# Nanobody substitutions against protein adenylyltransferase

Target, protein adenylyltransferase: MRREEALRKLRESRKELKKFGVKRIGIFGSIVRNEAKEDSDVDIFVEFEPGKATFKNVAGLVDFLESLFGREVDLLTPAGIESIRLKHVKEEIRKEIQYA

Starting nanobody (both chains numbered sequentially): EVQLVESGGGLVQPGRSLTLSCAASGFTVSSYAMGWYRQAPGKQRELVAAIRGRLGLEIDSVRGRFTISRDNAKNSIYLQMNSLRPEDTALYYCARSDSRSLSMENPAYWGQGTQVTVSS

A model of the two together, with the target as the first chain:
């Protein structure tokens, strides 16, 4: 899947994403660099509205995104970024995110 | 010949920790959505945590205290349980779904369970 297609799909799904409590969503990793293979996972960065990062919303969001993209997704949150031990990796991900 | 074998349960004091293990055979754990369920006396079995790919999720009531993980080399999943409370007392089961859904709808395979008792 190409970068522009992924971003378009996310933009077209704004109403559904809002139902899961999504505040902001973006892509990063190999798809942003146009290095993704045909069956590569899609790296997703998501921020939830306060109190909305519940099991139901996160599980529902992942199921929705995998149906939307027709492939596995990997989800990263702000808390997930903060848990990264290597400072330069953390900063590279933050710079790479392209928001829908 | 799918088999799931839980271990690591026991009697512990409140505030202590336990690590549950689930050794799987007959399939590769990384290929499926896997989960931990628990059943307290007189209650229905409830999902506690699920894992698929790199993503592990815990239900809201245990978030921050429990963490699900997977070790592909040992073909096993784990549940790290910290700050245990009496209400965590239950029989804990490992389960595999035949779908990739993290909601763990209608798991097809179950272990025998391992008892966790949190009491003074």
């Amino acid at each position: 899947m190409r970068r522009e297609e992924a971003l378009r799909k996310l933009r077209e799904s704004r109403k559904e994403l809002k139902k899961f409590g999504v505040k902001r969503i973006g892509i990063f990793g190999s798809i942003v660099r146009n290095e993704a293979k045909e069956d590569s996972d899609v790296d997703i960065f998501v921020e939830f509205e306060p109190g909305k990062a519940t099991f139901k919303n996160v599980a529902g969001l992942v199921d929705f995104l995998e149906s939307l993209f027709g492939r596995e997704v990997d989800l990263l949150t702000p808390a997930g970024i903060e848990s990264i031990r290597l400072k330069h990796v953390k900063e590279e991900i933050r710079k790479e995110i392209q928001y829908a | 010949e799918v088999q799931l074998v839980e271990s690591g349960g026991g009697l512990v004091q409140p505030g202590r920790s336990l690590t549950l293990s689930c050794a799987a055979s007959g399939f590769t754990v990384s290929s499926y959505a896997m989960g931990w369920y628990r059943q307290a006396p007189g209650k229905q079995r409830e999902l506690v945590a699920a894992i698929r790919g790199r993503l592990g999720l815990e239900i809201d009531s245990v978030r921050g205290r429990f963490t699900i993980s997977r070790d592909n080399a040992k073909n096993s999943i784990y549940l790290q349980m910290n700050s245990l409370r009496p209400e965590d007392t239950a029989l804990y089961y490992c389960a595999r779904s035949d779908s990739r859904s993290l909601s763990m709808e209608n798991p097809a395979y179950w272990g025998q369970g391992t008892q966790v008792t949190v009491s003074s």

All structures and shifts in binding described here are computed predictions, with no measurement to confirm them.

## 1. S103F + A108S

With S103F + A108S, predicted binding is greatly improved. In CDR3, Ser103 only grazes target Asp63, whereas Phe103 lies against target Phe55, Lys56, Ala59 and Gly60. The small alanine and glycine plausibly leave room for a ring on this helix. Binder Leu55 loosens its contact with target Val62. Binder position 108 has no lasting contact before or after, so Phe103 is the likelier contributor, though the pair is not separated. This candidate becomes the running best.

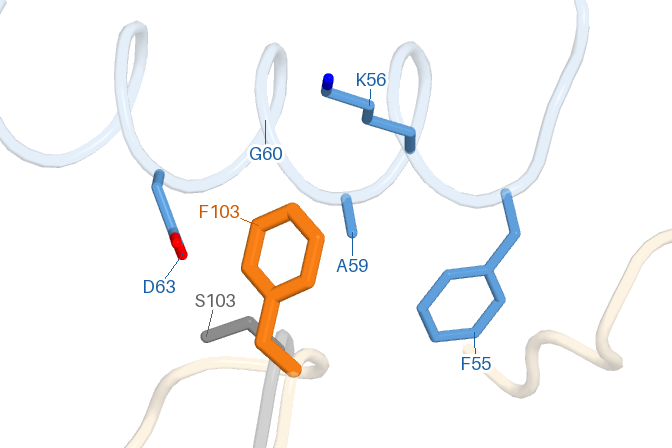
S103F beside target Phe55, Lys56, Ala59, Gly60 and Asp63, with the old side chain gray, the new one orange and the target blue. Each close-up shows one of several predicted models, with close polar atoms joined by dashes; the text follows the consensus of the predictions, so the two can differ.

## 2. L57V + E58F

L57V + E58F comes out far behind in the prediction. In CDR2, Leu57 covers target Phe55, Val58 and Ala59, but the shorter valine misses Ala59. Binder position 58 only skims target Phe55 either way. Binder Leu55 gains target Val58 and Leu75, while framework Asp60 loses both its contact with target Thr54 and its hydrogen bond to the Phe55 backbone.

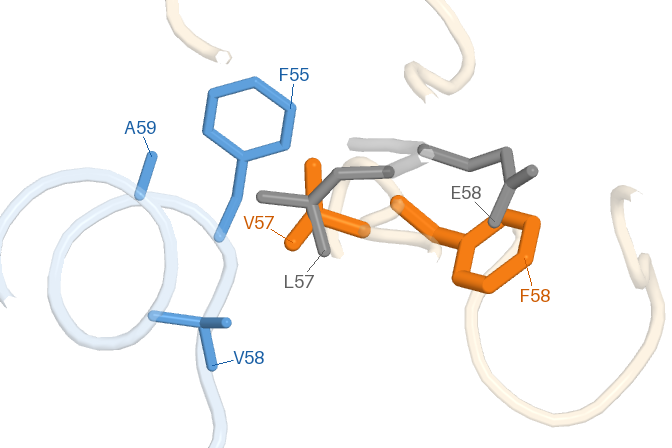
L57V + E58F near target Phe55, Val58 and Ala59.

## 3. L55F + L57I

The L55F + L57I candidate is expected to be a much weaker binder. One CDR2 leucine, lightly touching target Val62, becomes aromatic, and the other branches closer to its backbone. Both stay hydrophobic, which hints that shape matters, but the model cannot place this nanobody reliably.

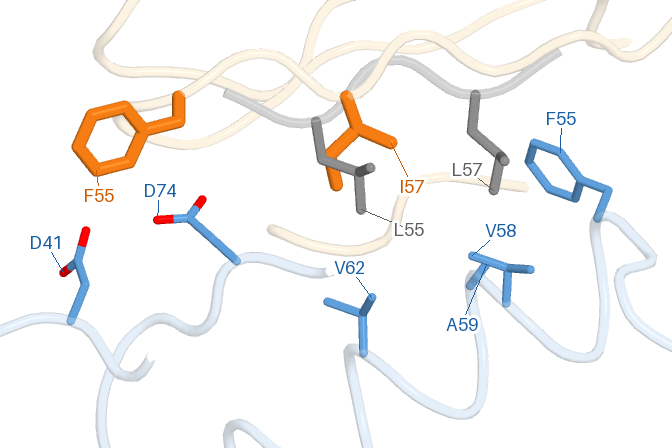
L55F + L57I laid onto the earlier design's pose, near target Phe55, Val58, Ala59, Val62 and Asp74.

## 4. F103P + N106D

F103P + N106D is strongly disfavored by the calculation, and no dependable complex emerges. Proline removes the ring lying on the target helix and constrains the CDR3 backbone. Aspartate adds charge at binder position 106, which had no stable contact. Losing the ring is a plausible cause.

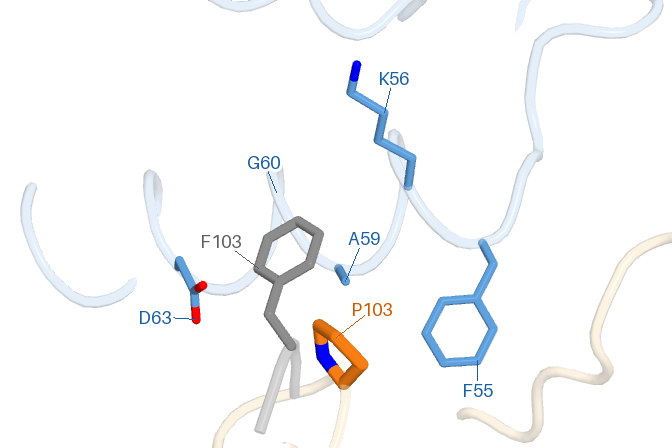
F103P with target Phe55, Lys56, Ala59 and Gly60.

## 5. I59M + L102F

I59M + L102F reduces predicted binding. In CDR2, Met59 meets target Phe55 as isoleucine did. In CDR3, Leu102 only brushes target Phe55, Ala59 and Asp63, while Phe102 settles against Ala59 and Val62. The contacts do not explain the decline.

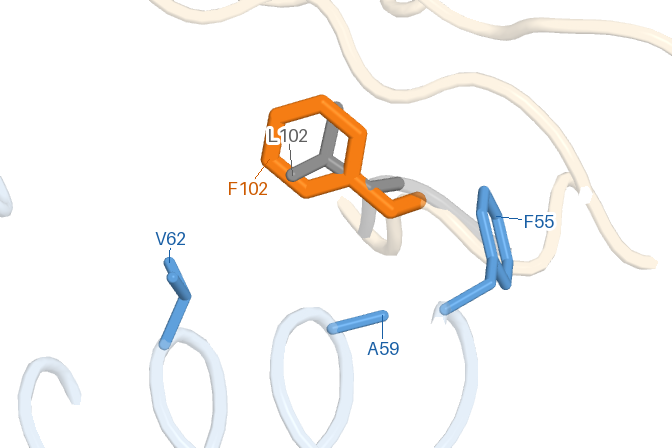
L102F beside target Phe55, Ala59 and Val62.

## 6. L57G + E58Q

With L57G + E58Q, the nanobody is far less likely to bind, by the model. Glycine removes the CDR2 side chain covering target Phe55, Val58 and Ala59 and may loosen the loop, while glutamine neutralizes a peripheral residue. The resulting placement is too uncertain to interpret.

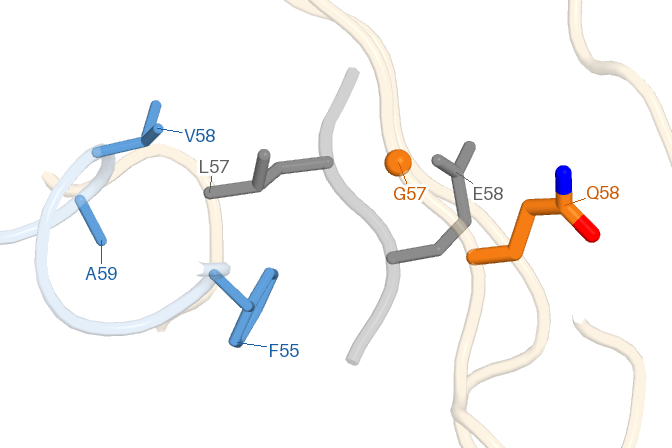
L57G + E58Q near target Phe55, Val58 and Ala59.

## 7. G56A

G56A comes out ahead in the prediction. Neither residue at this CDR2 position holds a contact with the target, but neighboring Leu55 now rests against target Val62, Asp74 and Leu75. Alanine restricts the backbone more than glycine, so it may steady the loop in a shape that seats the leucine. Binder Arg100 loses packing against target Glu72 but keeps their salt bridge. G56A joins S103F + A108S in the running best.

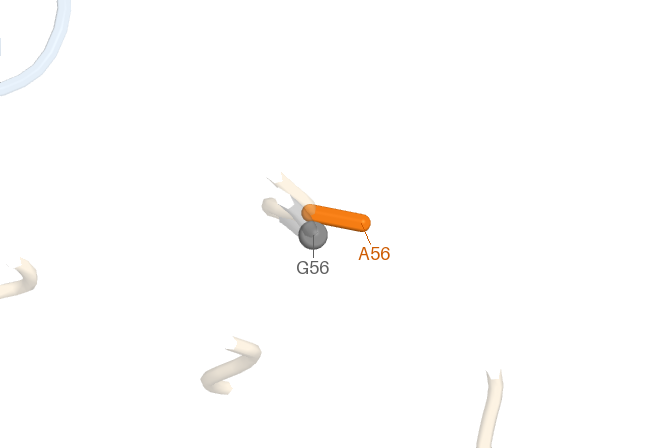
G56A, with no target residue close enough to draw.

## 8. R54D + S101N

Predicted binding falls sharply with R54D + S101N, and no reliable arrangement is found. In the running best, CDR2 Arg54 lies against target Asp74, and CDR3 Ser101 hydrogen-bonds to target Asp63. The new aspartate may be repelled by Asp74, and asparagine may fit the serine's site poorly.

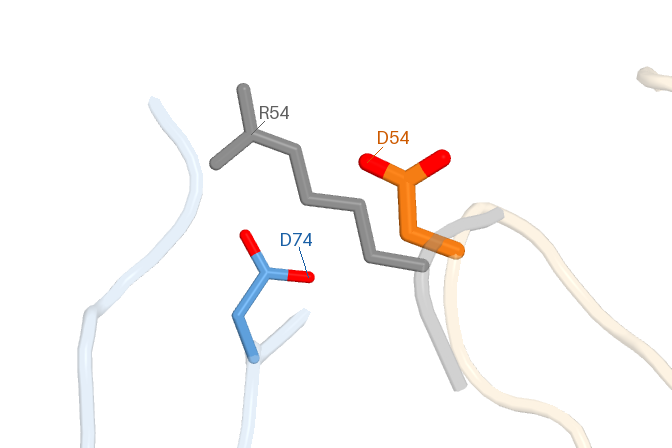
R54D beside target Asp74.

## 9. L57V + R100I

L57V + R100I is expected to bind much more weakly. Isoleucine cannot form the salt bridge from CDR3 Arg100 to target Glu72, and valine again shortens binder Leu57 at the target helix. Either could be responsible, and the model offers no trustworthy new contacts.

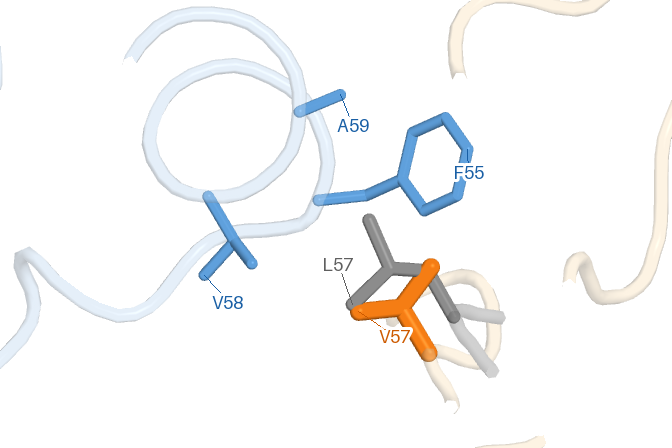
L57V with target Phe55, Val58 and Ala59.

## 10. F103G

F103G greatly reduces predicted binding. Glycine keeps none of the ring's contacts with target Phe55, Lys56, Ala59 and Gly60. This single substitution supports Phe103 as a CDR3 anchor, although added loop flexibility may also contribute.

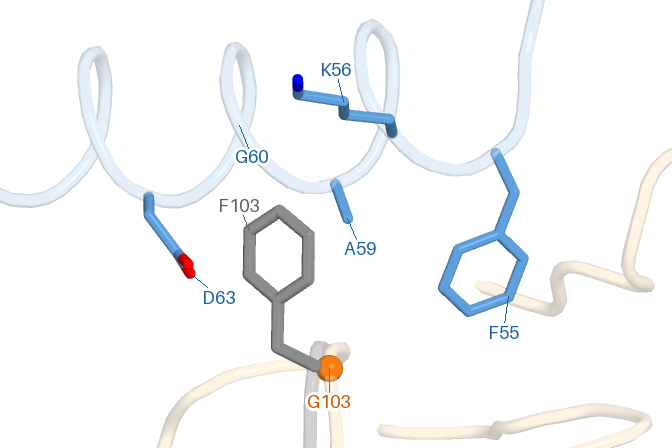
F103G near target Phe55, Lys56, Ala59 and Gly60.

## 11. L55V

L55V is disfavored by the calculation. In CDR2, Leu55 spans from Val62 on the target helix to Asp74 and Leu75 on a target strand, but valine reaches only Val62. Binder Arg54 gains a salt bridge to target Asp41, and binder Leu102 gains contact with target Val62, apparently too little to offset the lost reach.

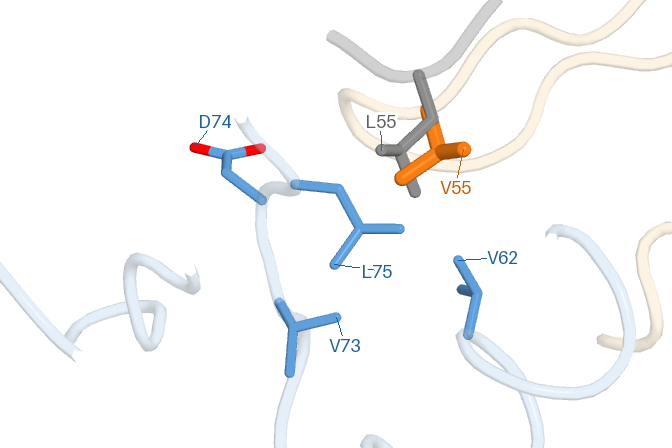
L55V beside target Val62, Val73, Asp74 and Leu75.

## 12. L57Q + F103Y

L57Q + F103Y falls far behind the running best in the prediction. Binder Gln57 loses target Ala59 and brings a polar amide to the hydrophobic Phe55 and Val58. Binder Tyr103 gains hydrogen bonds to the backbone of target Lys56 and Gly60 and retains most of the ring's packing, but loses Phe55. Added polarity seems a poor trade here, though neither substitution is isolated.

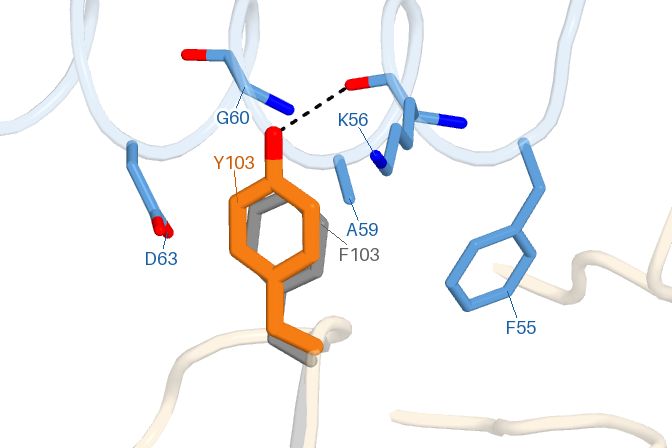
F103Y with target Phe55, Lys56, Ala59 and Gly60.

## 13. S101K

S101K makes binding far less likely, by the model. Despite its complementary charge, the CDR3 lysine merely leans on target Asp63, where serine made a hydrogen bond. Binder Leu102 gains target Val62 and a backbone hydrogen bond to Asp63. However, binder Leu55 loses target Asp74 and Leu75, and binder Phe103 loses target Gly60, suggesting that the long side chain disturbs both loops.

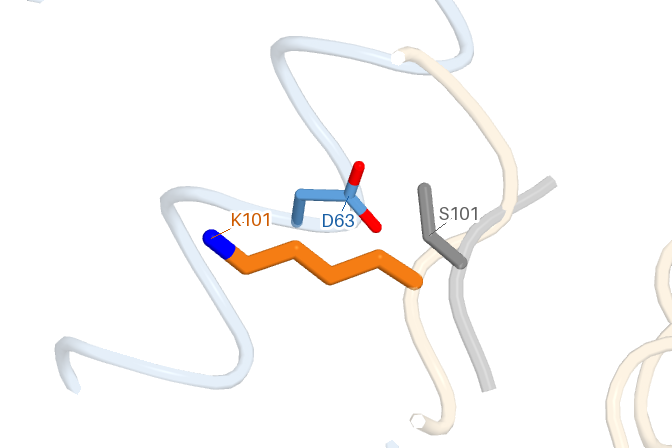
S101K beside target Asp63.

## 14. E58Y + E105T

The calculation strongly disfavors E58Y + E105T. CDR2 position 58 still only grazes target Phe55, and CDR3 position 105 still has no lasting contact. Binder Ala50 and Arg100 gain packing against target Phe55 and Glu72, respectively. Yet binder Ile59 loses target Phe55, and framework Asp60 releases target Thr54 and the Phe55 backbone. The same Asp60 loss accompanies E58F in candidate 2, so an aromatic residue here may unsettle this edge of the interface.

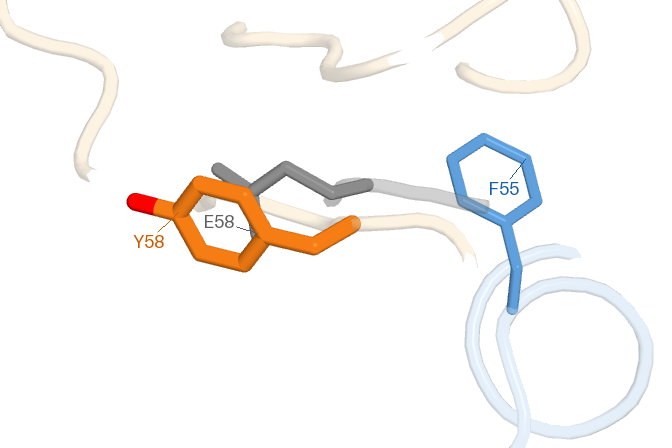
E58Y near target Phe55.

## 15. R52Y + L55Y

R52Y + L55Y is expected to give a far weaker binder, and its placement is uncertain. In CDR2, replacing Arg52 removes the charge that pairs with target Glu66 and Glu72. Tyr55 may also be too bulky for the leucine's site between the target's helix and strand.

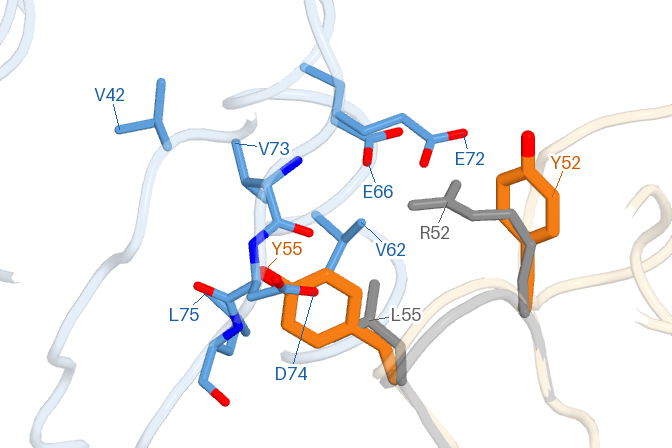
R52Y + L55Y laid onto the earlier design's pose, near target Val62, Glu66, Glu72, Asp74 and Leu75.

## 16. R52H + F103M

With R52H + F103M, predicted binding is much reduced. Binder His52, shorter than arginine and mostly neutral, loses both salt bridges to target Glu66 and Glu72. Binder Met103 retains only target Ala59 from the ring's footprint. Both losses probably matter, despite added packing of binder Arg100 against target Glu72.

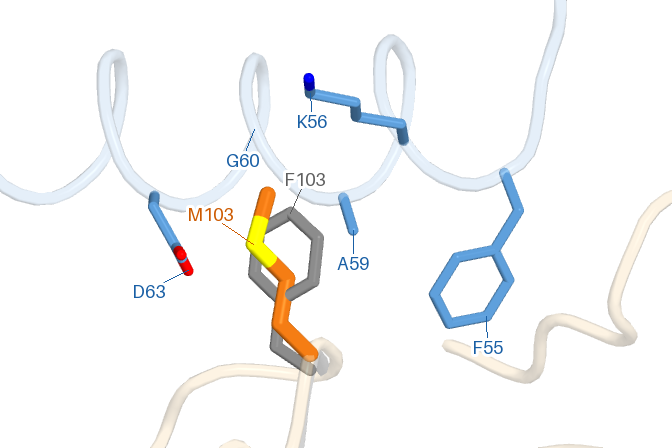
F103M with target Phe55, Lys56, Ala59 and Gly60.

## 17. L57F + S101R

L57F + S101R comes out far behind in the prediction, with no reliable complex to inspect. Phenylalanine may crowd the helix surface that binder Leu57 covers. Arginine, like lysine before it, may be too long for the CDR3 serine's place beside target Asp63.

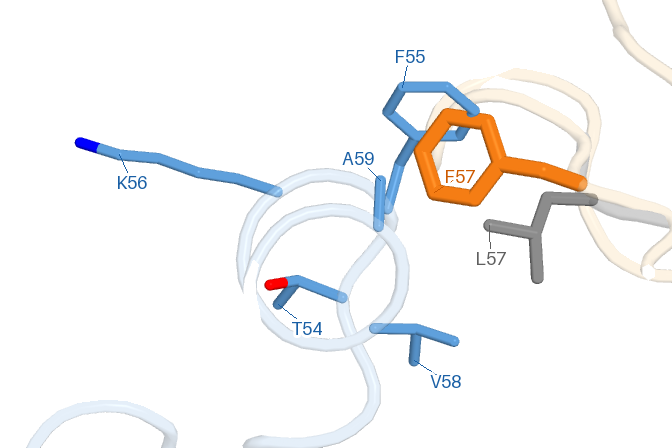
L57F laid onto the earlier design's pose, near target Phe55, Val58 and Ala59.

## The final design and what the target wants

The overall best carries G56A + S103F + A108S and is predicted to bind far better than the start: EVQLVESGGGLVQPGRSLTLSCAASGFTVSSYAMGWYRQAPGKQRELVAAIRGRLALEIDSVRGRFTISRDNAKNSIYLQMNSLRPEDTALYYCARSDSRSLFMENPSYWGQGTQVTVSS

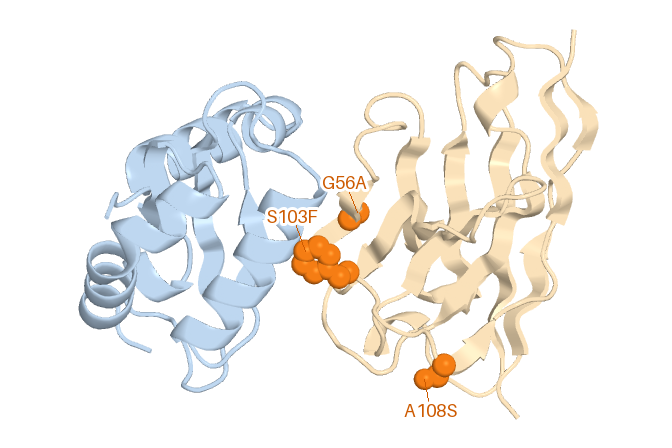
The final complex, with the target pale blue, the binder pale orange and side chains that differ from the start as orange spheres.

The predictions favor hydrophobic cover for the target helix around Phe55, Val58 and Ala59. The binder supplies it with a phenylalanine ring at 103 and leucine at 57, while its Leu47 and Ile59 also meet target Phe55. Binder position 55 does best with leucine's reach to the target strand, apparently helped by alanine at 56.

Around this patch, the model favors positive or small polar partners for the target's acidic residues. Binder Arg52 pairs with Glu66 and Glu72, Arg100 pairs with Glu72, Arg54 lies against Asp74, and Ser101 hydrogen-bonds to Asp63. Framework Asp60 and Arg63 hold the target backbone at Phe55 and Ala53.

Single substitutions argue most directly against removing the binder's ring at 103, shortening Leu55 or placing lysine at 101. Paired substitutions suggest, less directly, avoiding changes to Leu57, loss of the CDR arginines at the interface, and aromatic residues at binder positions 55 and 58. In these predictions, a new contact seldom pays for the loss of an established one.